# Fitting a minibinder to the strands and loops of a viral tail protein

The surface this binder covered was a stretch of beta strands, rich in exposed aromatic side chains and bordered by polar loops. It belonged to a tail protein from a viral metagenome, possibly just one domain of it. All the structures and binding outcomes here were computed, and none was measured.

Target sequence: MGAHQEITVKTLWAGVSVPAAGTTLTSDAIDMSSLSQGGYATLQYCVTGTSGASVYCAYQLSNDGVNYVYSTEGYKVAVGADGWHEDAGHGSDGRDLVRLSATLAAFMQVQVWEVNSVGANLTLALALQ

The starting 89-residue minibinder: HMSRKEKIEKVSVLLEELEELLEKGGEEDVLKQFQNLKRAFEEAAKDEPGLEEFKLRFMFFARDFEESGIANEEEIKNLQRQIQEILNQ

In silico complex, binder last:
């Protein structure tokens, strides 16, 4: 196989408030050039706060950094409840780690929003390999 | 023959009716209204630029309902706020 692959970690949000008003937060444009040929990307969620908070995460892709097309893939992570990726046992912790299936674009933006009107604190990190 | 505004207004009305059904109606009424809403949304979003955020959030709401069988009432309110903002632009 090829040379040793390093994992590049980009922290998108660190302990930020996702508003109870349900406002969508959008990350800065993420340069995906560290993704190796045949590599993959993962997203790690940590959602804390009021029990019942539920954060959706989607992403959009672009090759020019200006015009983005949303992915049909997305995730839900909840405090005290199951998400879409079977995070049973994450009752109080609101955590998930997921591999993205569509990572071939030069740029990405991540969108998050809290859907139960209680707000949340979010730490979200992207790893490129 | 419906205008862009009329298509978007129809989605807003159907969202309000779905919210009301969730408070009062049985499961079959809610499911039927959801199907009506999904069809109206697809018509409103067809070939329409400028609805990207609403389209994203509606898609996730619909997926969540289809997978869980439970419509998220708070997200319905969020979607209504967004659609009213669109209609007021």
């Amino acid at each position: 196989m090829g040379a040793h692959q390093e994992i590049t970690v980009k922290t998108l949000w660190a302990g930020v408030s996702v508003p109870a008003a349900g406002t969508t937060l959008t990350s800065d444009a993420i340069d995906m050039s560290s993704l190796s040929q045949g590599g993959y990307a993962t997203l790690q969620y940590c959602v804390t706060g009021t029990s019942g908070a539920s954060v959706y995460c989607a992403y959009q892709l672009s090759n020019d950094g200006v015009n983005y097309v949303y992915s049909t893939e997305g995730y839900k992570v909840a405090v005290g409840a199951d998400g879409w990726h079977e995070d049973a046992g994450h009752g109080s912790d609101g955590r998930d780690l997921v591999r993205l299936s569509a990572t071939l674009a030069a740029f990405m933006q991540v969108q998050v929003w809290e859907v139960n009107s209680v707000g949340a604190n979010l730490t979200l990190a992207l790893a490129l390999q | 023959h419906m205008s862009r505004k009329e298509k978007i207004e129809k989605v807003s009305v159907l969202l309000e009716e779905l919210e009301e059904l969730l408070e009062k109606g049985g499961e079959e009424d809610v499911l039927k209204q959801f199907q009506n809403l999904k069809r109206a949304f697809e018509e409103a979003a067809k070939d329409e630029p400028g609805l990207e955020e609403f389209k994203l959030r509606f898609m996730f709401f619909a997926r969540d309902f289809e997978e869980s069988g439970i419509a998220n009432e708070e997200e319905i309110k969020n979607l209504q706020r967004q659609i009213q903002e669109i209609l007021n632009q």

In the starting model, the binder's third helix lay across target Tyr56, Tyr70, Trp84 and Trp113, while its fourth helix and the connecting loop reached target Val115, Asn116 and Ser117. Each mutant carried one swap and was compared with the parent sequence, meaning the best design up to that point.

## Helix 3 and the loop after it

Swapping binder Glu67 to Gln made no appreciable difference in silico. Both side chains only grazed target Trp84, so the negative charge appeared to contribute little. The parent sequence was kept.

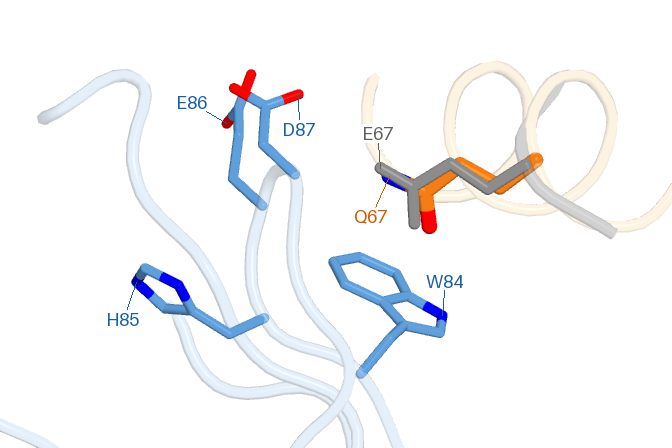
Glu67 to Gln near target Trp84, His85 and Glu86, with the old side chain in gray, the new one in orange and target residues in blue. Only one of the repeated predictions is pictured each time, with dashes for its possible hydrogen bonds; some don't hold up in repeat predictions, and the text doesn't count them.

Binder Arg57 to Leu was predicted to impair binding. The arginine had hydrogen-bonded to target Thr24 and the backbone of Gly22 while lying against Trp113. Leucine offers a greasy surface but no side-chain hydrogen bonds, which may be why the mutant could not be placed reliably on the target.

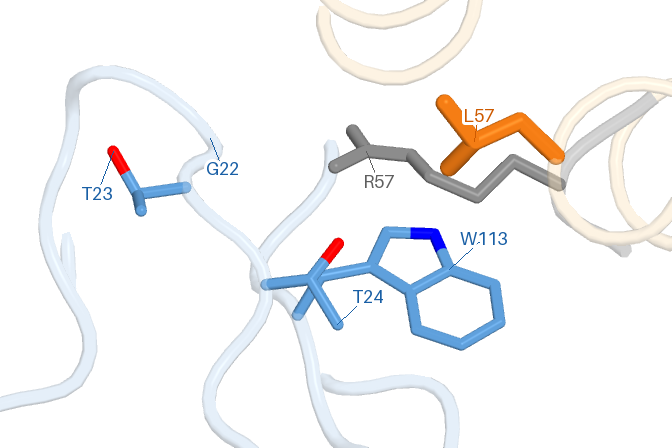
Arg57 to Leu, overlaid on the parent's pose, with target Gly22, Thr24 and Trp113.

With Asn72 to Asp, in the binder's loop, the design underperformed in silico. Asn72 had made a hydrogen bond to target Asn116, whereas the mutant's binding mode was uncertain. Aspartate is nearly the same shape but adds a charge and cannot donate a hydrogen bond, and either change could have been responsible.

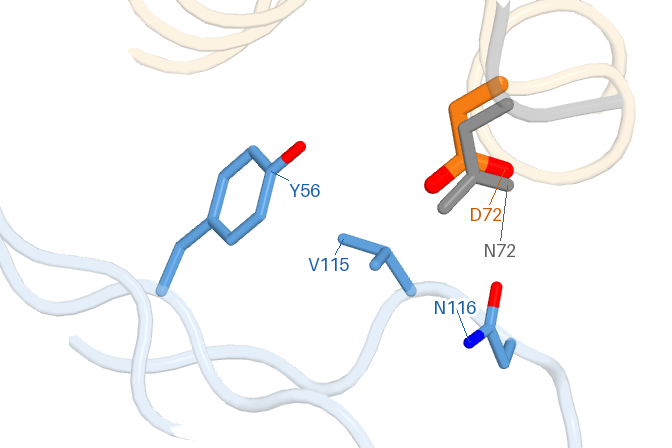
Asn72 to Asp beside target Val115 and Asn116.

Changing binder Arg57 to Ser was expected to reduce affinity sharply, and no dependable complex emerged. Serine is polar, but probably too short to reach target Gly22 and Thr24 or to cover Trp113 as arginine had.

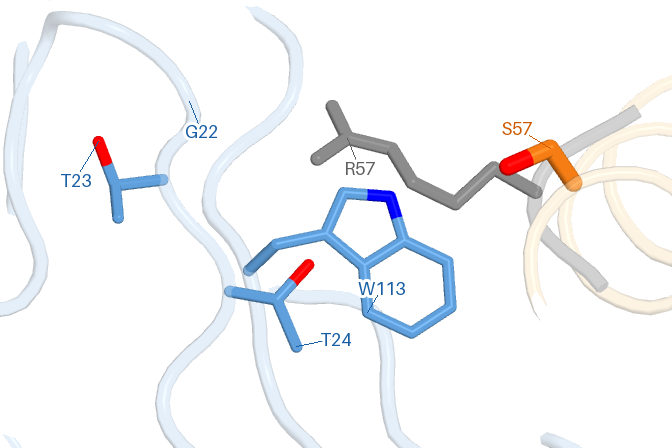
Arg57 to Ser with target Gly22, Thr24 and Trp113.

The Arg57 to Lys mutant performed about as well as the parent sequence in silico. Lysine preserved the hydrogen bonds to target Gly22 and Thr24 and the contact with Trp113, although binder Glu75 lost its hold on target Trp113 and Val115. Together, the swaps at 57 suggested a need for a long side chain with a positively charged, hydrogen-donating tip. Arginine stayed.

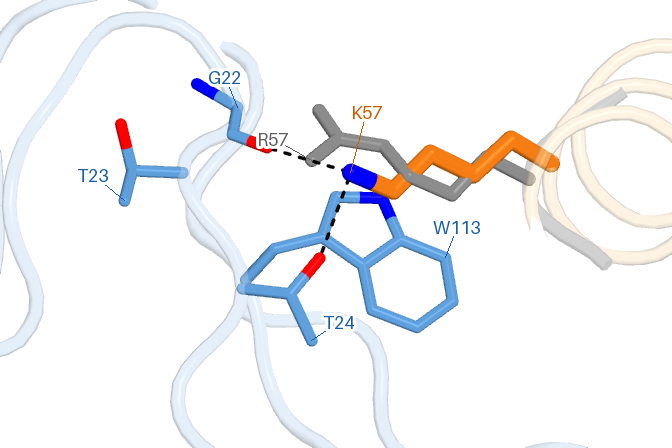
Arg57 to Lys with target Gly22, Thr24 and Trp113.

Binder Asn72 to Ser was predicted to improve binding. Serine kept a hydrogen bond to target Asn116 and added one to the backbone of Val115. A small, neutral group able to donate as well as accept seemed to fit this loop better than asparagine or aspartate. This mutant became the parent sequence.

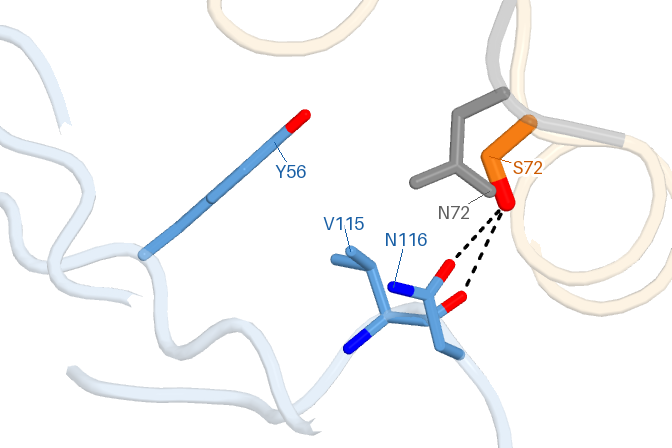
Asn72 to Ser beside target Val115 and Asn116.

## The patch around target Tyr56 and Trp84

Replacing binder Asp64 with Phe was expected to hurt badly. The aspartate had hydrogen-bonded to target Tyr56 and Trp84 and formed a salt bridge with Lys76. A phenyl ring can do neither, and the mutant had no trustworthy docked position. Although aromatic, these target residues presented polar groups here, a hydroxyl and an indole NH.

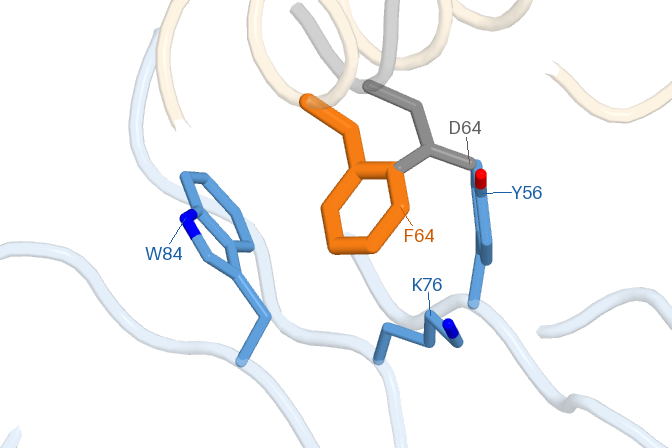
Asp64 to Phe among target Tyr56, Lys76 and Trp84.

Binder Phe60 to Leu outperformed the parent sequence in silico. Phenylalanine had sat against target Tyr56, Cys57, Ala58, Gly74, Trp84 and Trp113, and leucine retained all of these except Cys57. The contacts alone did not explain the gain, though a smaller hydrophobe may have settled more easily between the target's rings. Leu60 was carried forward alongside Ser72.

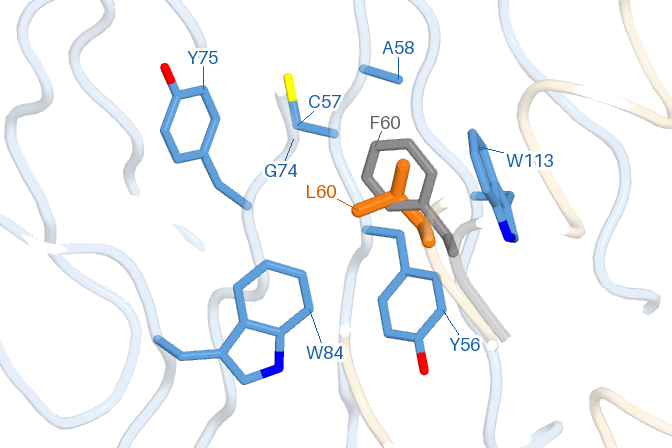
Phe60 to Leu with target Tyr56, Cys57, Ala58, Gly74, Trp84 and Trp113.

For binder Asp64 to Leu, affinity was expected to fall steeply. The model no longer settled on a credible complex. Leucine is much closer to aspartate in size than phenylalanine is, so the likelier problem in both mutants was losing the carboxylate that tied together target Tyr56, Lys76 and Trp84.

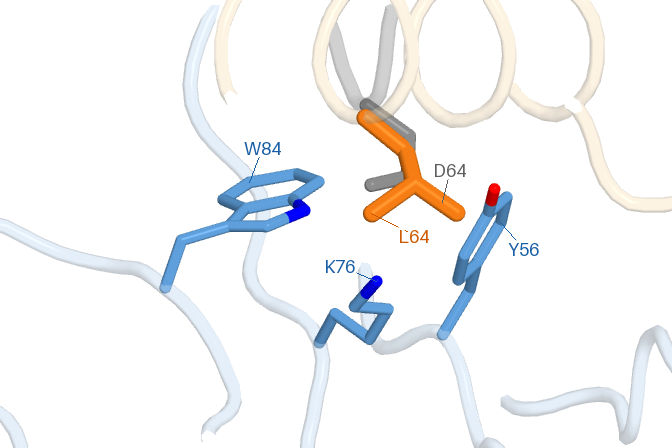
Asp64 to Leu, overlaid on the parent's pose, with target Tyr56, Lys76 and Trp84.

Swapping binder Arg63 to Pro was predicted to impair binding severely. Arg63 had rested on target Trp84, and the mutant's placement was unreliable. Proline lacks the backbone NH that a helix needs, so it probably distorted helix 3 right beside Asp64. That made it a poor test of the arginine side chain itself.

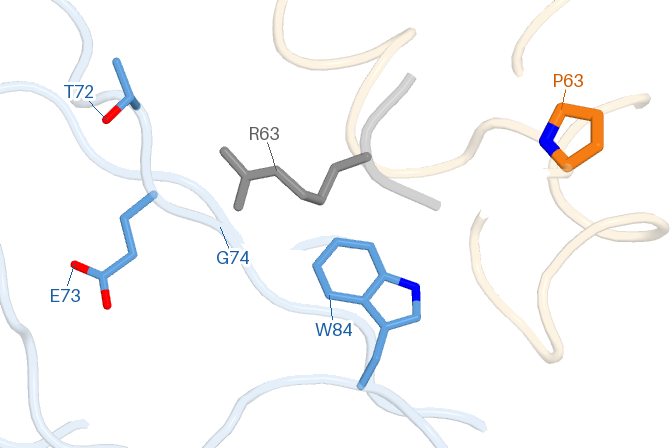
Arg63 to Pro, overlaid on the parent's pose, near target Thr72, Gly74 and Trp84.

## The flanks of helix 3

Binder Phe61 to Gln left predicted binding essentially unchanged. Phenylalanine had only brushed target Tyr56, while glutamine hydrogen-bonded to it and the binder shifted. Binder Glu53 gained contact with target Tyr70, and binder Arg63 bonded to the backbone of target Gly74. In exchange, binder Leu60 and Arg63 came off target Trp84, and binder Asp64 lost its hydrogen bond to that ring. The gains and losses apparently cancelled, and Phe61 remained.

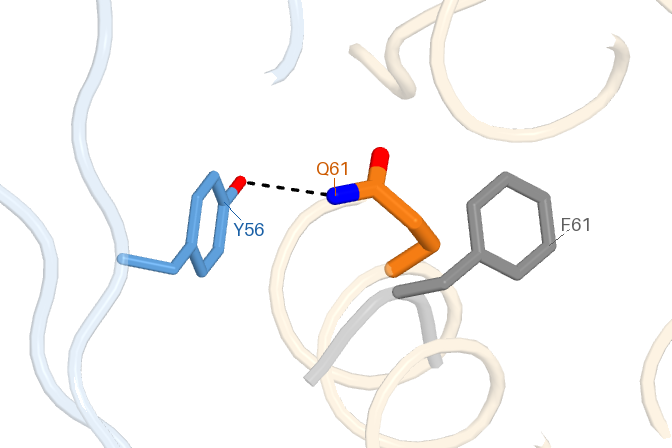
Phe61 to Gln next to target Tyr56.

The binder's Lys55 to Glu swap was expected to hurt. Lysine had leaned on target Tyr70, but the mutant docked differently, with glutamate against target Tyr56 and salt-bridged to Lys76. That was the site Asp64 had occupied, so the added acid may have encouraged a competing, less favorable arrangement.

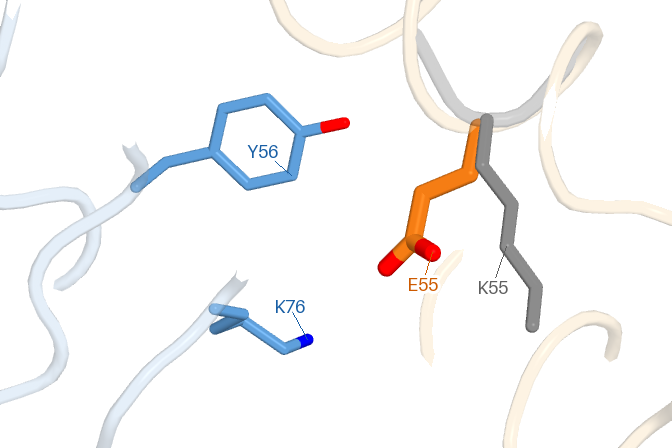
Lys55 to Glu, with the old binder overlaid on the new pose, near target Tyr56 and Lys76.

Gly69 to Gln, in the binder's loop, underperformed in silico. Neither residue touched the target consistently, yet the binder took up a different position. Direct contacts offered no explanation. Glycine allows backbone angles that other residues disfavor, and the turn toward helix 4 may have relied on them.

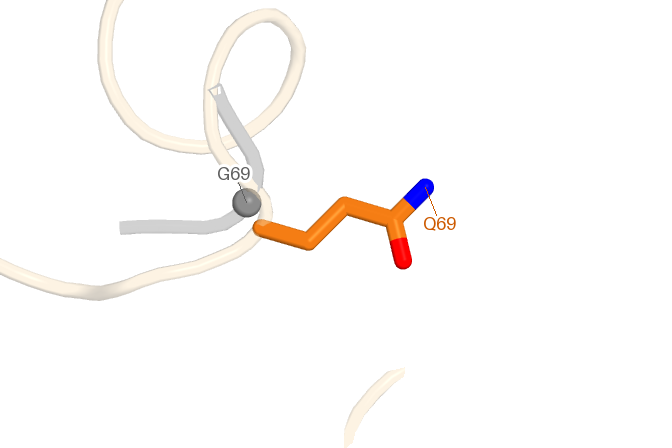
Gly69 to Gln, with the old binder overlaid on the new pose and no target residue close enough to draw.

## Helix 4 and the neighboring face of helix 3

Changing binder Asn78 to Tyr was expected to enhance affinity. Asparagine had made only glancing contact with target Ala21, Gly22 and Glu114, whereas tyrosine lay against Gly22. Glycine leaves its backbone exposed, giving a flat ring somewhere to rest. This plausibly outweighed the loss of a backbone hydrogen bond between binder Glu75 and target Val115. Tyr78 joined Leu60 and Ser72 in the parent sequence.

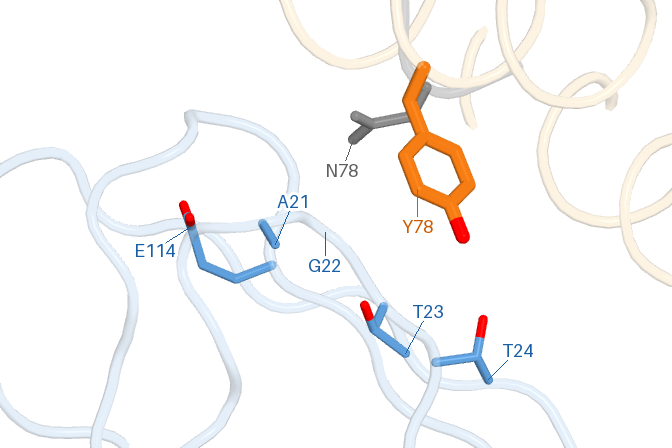
Asn78 to Tyr near target Ala21, Gly22 and Glu114.

Binder Phe61 to His was predicted to impair binding. Like glutamine, histidine turned a faint contact with target Tyr56 into a hydrogen bond. However, binder Glu53, Leu56 and Leu60 lost their close fit against target Thr24, Trp113 and Trp84, respectively. In both mutants at 61, the new bond came with lost packing, and here there seemed to be too little compensation. Phe61 was retained.

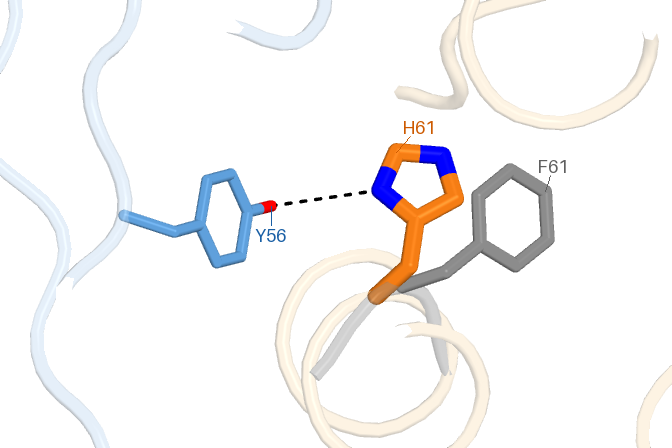
Phe61 to His next to target Tyr56.

Reversing a binder charge with Glu75 to Lys was expected to reduce affinity drastically. Glutamate had accepted a hydrogen bond from target Trp113 and nestled against Val115, while the mutant gave no convincing complex. Lysine cannot accept that bond. Since the Arg57 to Lys mutant had lost these same contacts at little cost, the positive charge itself was probably part of the problem.

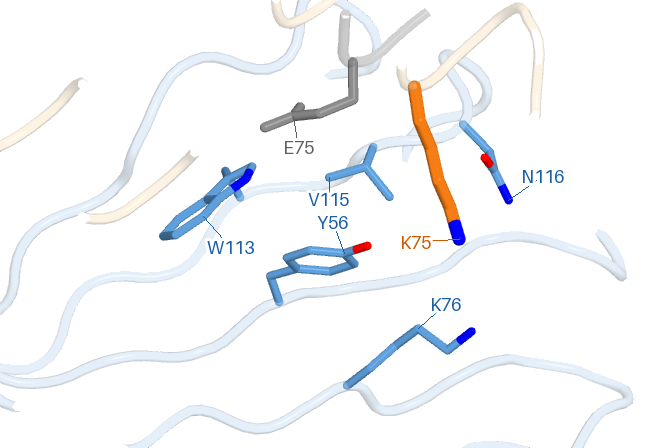
Glu75 to Lys with target Lys76, Trp113, Val115 and Asn116.

## The interface as a whole

The best design combined Phe60 to Leu, Asn72 to Ser and Asn78 to Tyr. It far outperformed the starting sequence in silico, and its interface was modelled with confidence.

Final sequence: HMSRKEKIEKVSVLLEELEELLEKGGEEDVLKQFQNLKRAFEEAAKDEPGLEEFKLRFMLFARDFEESGIASEEEIKYLQRQIQEILNQ

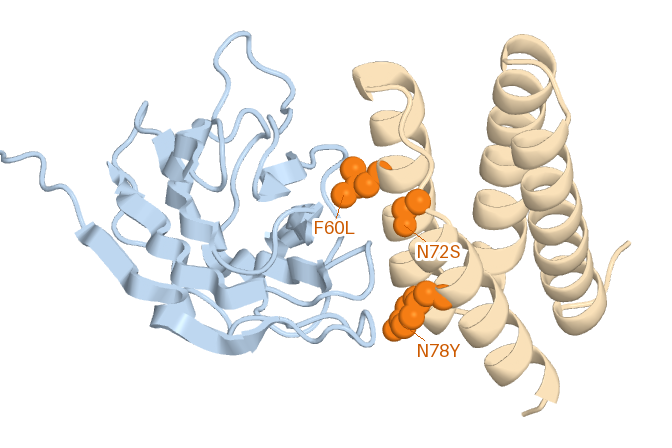
The final complex, with the target in pale blue, the binder in pale orange and side chains that differ from the start as orange spheres.

The predictions favored a hydrophobic center held in place by specific polar contacts. Binder Leu56 and Leu60 covered the target's aromatic strands, with leucine preferred over phenylalanine at 60. Binder position 57 called for arginine or lysine to lie along target Trp113 and reach Gly22 and Thr24. Position 64 favored aspartate, facing target Tyr56, Lys76 and Trp84, and position 75 favored glutamate over lysine beside target Trp113. At the edges, the models preferred a small, neutral serine at binder 72 for target Val115 and Asn116, and a tyrosine ring at binder 78 over target Gly22.

They disfavored hydrophobes at binder 57 or 64, a short side chain at 57, acids at 55 or 72, a positive charge at 75, proline within helix 3 and glutamine in place of Gly69. An extra hydrogen bond from binder 61 brought no predicted benefit, so the models favored new contacts that left the central packing intact.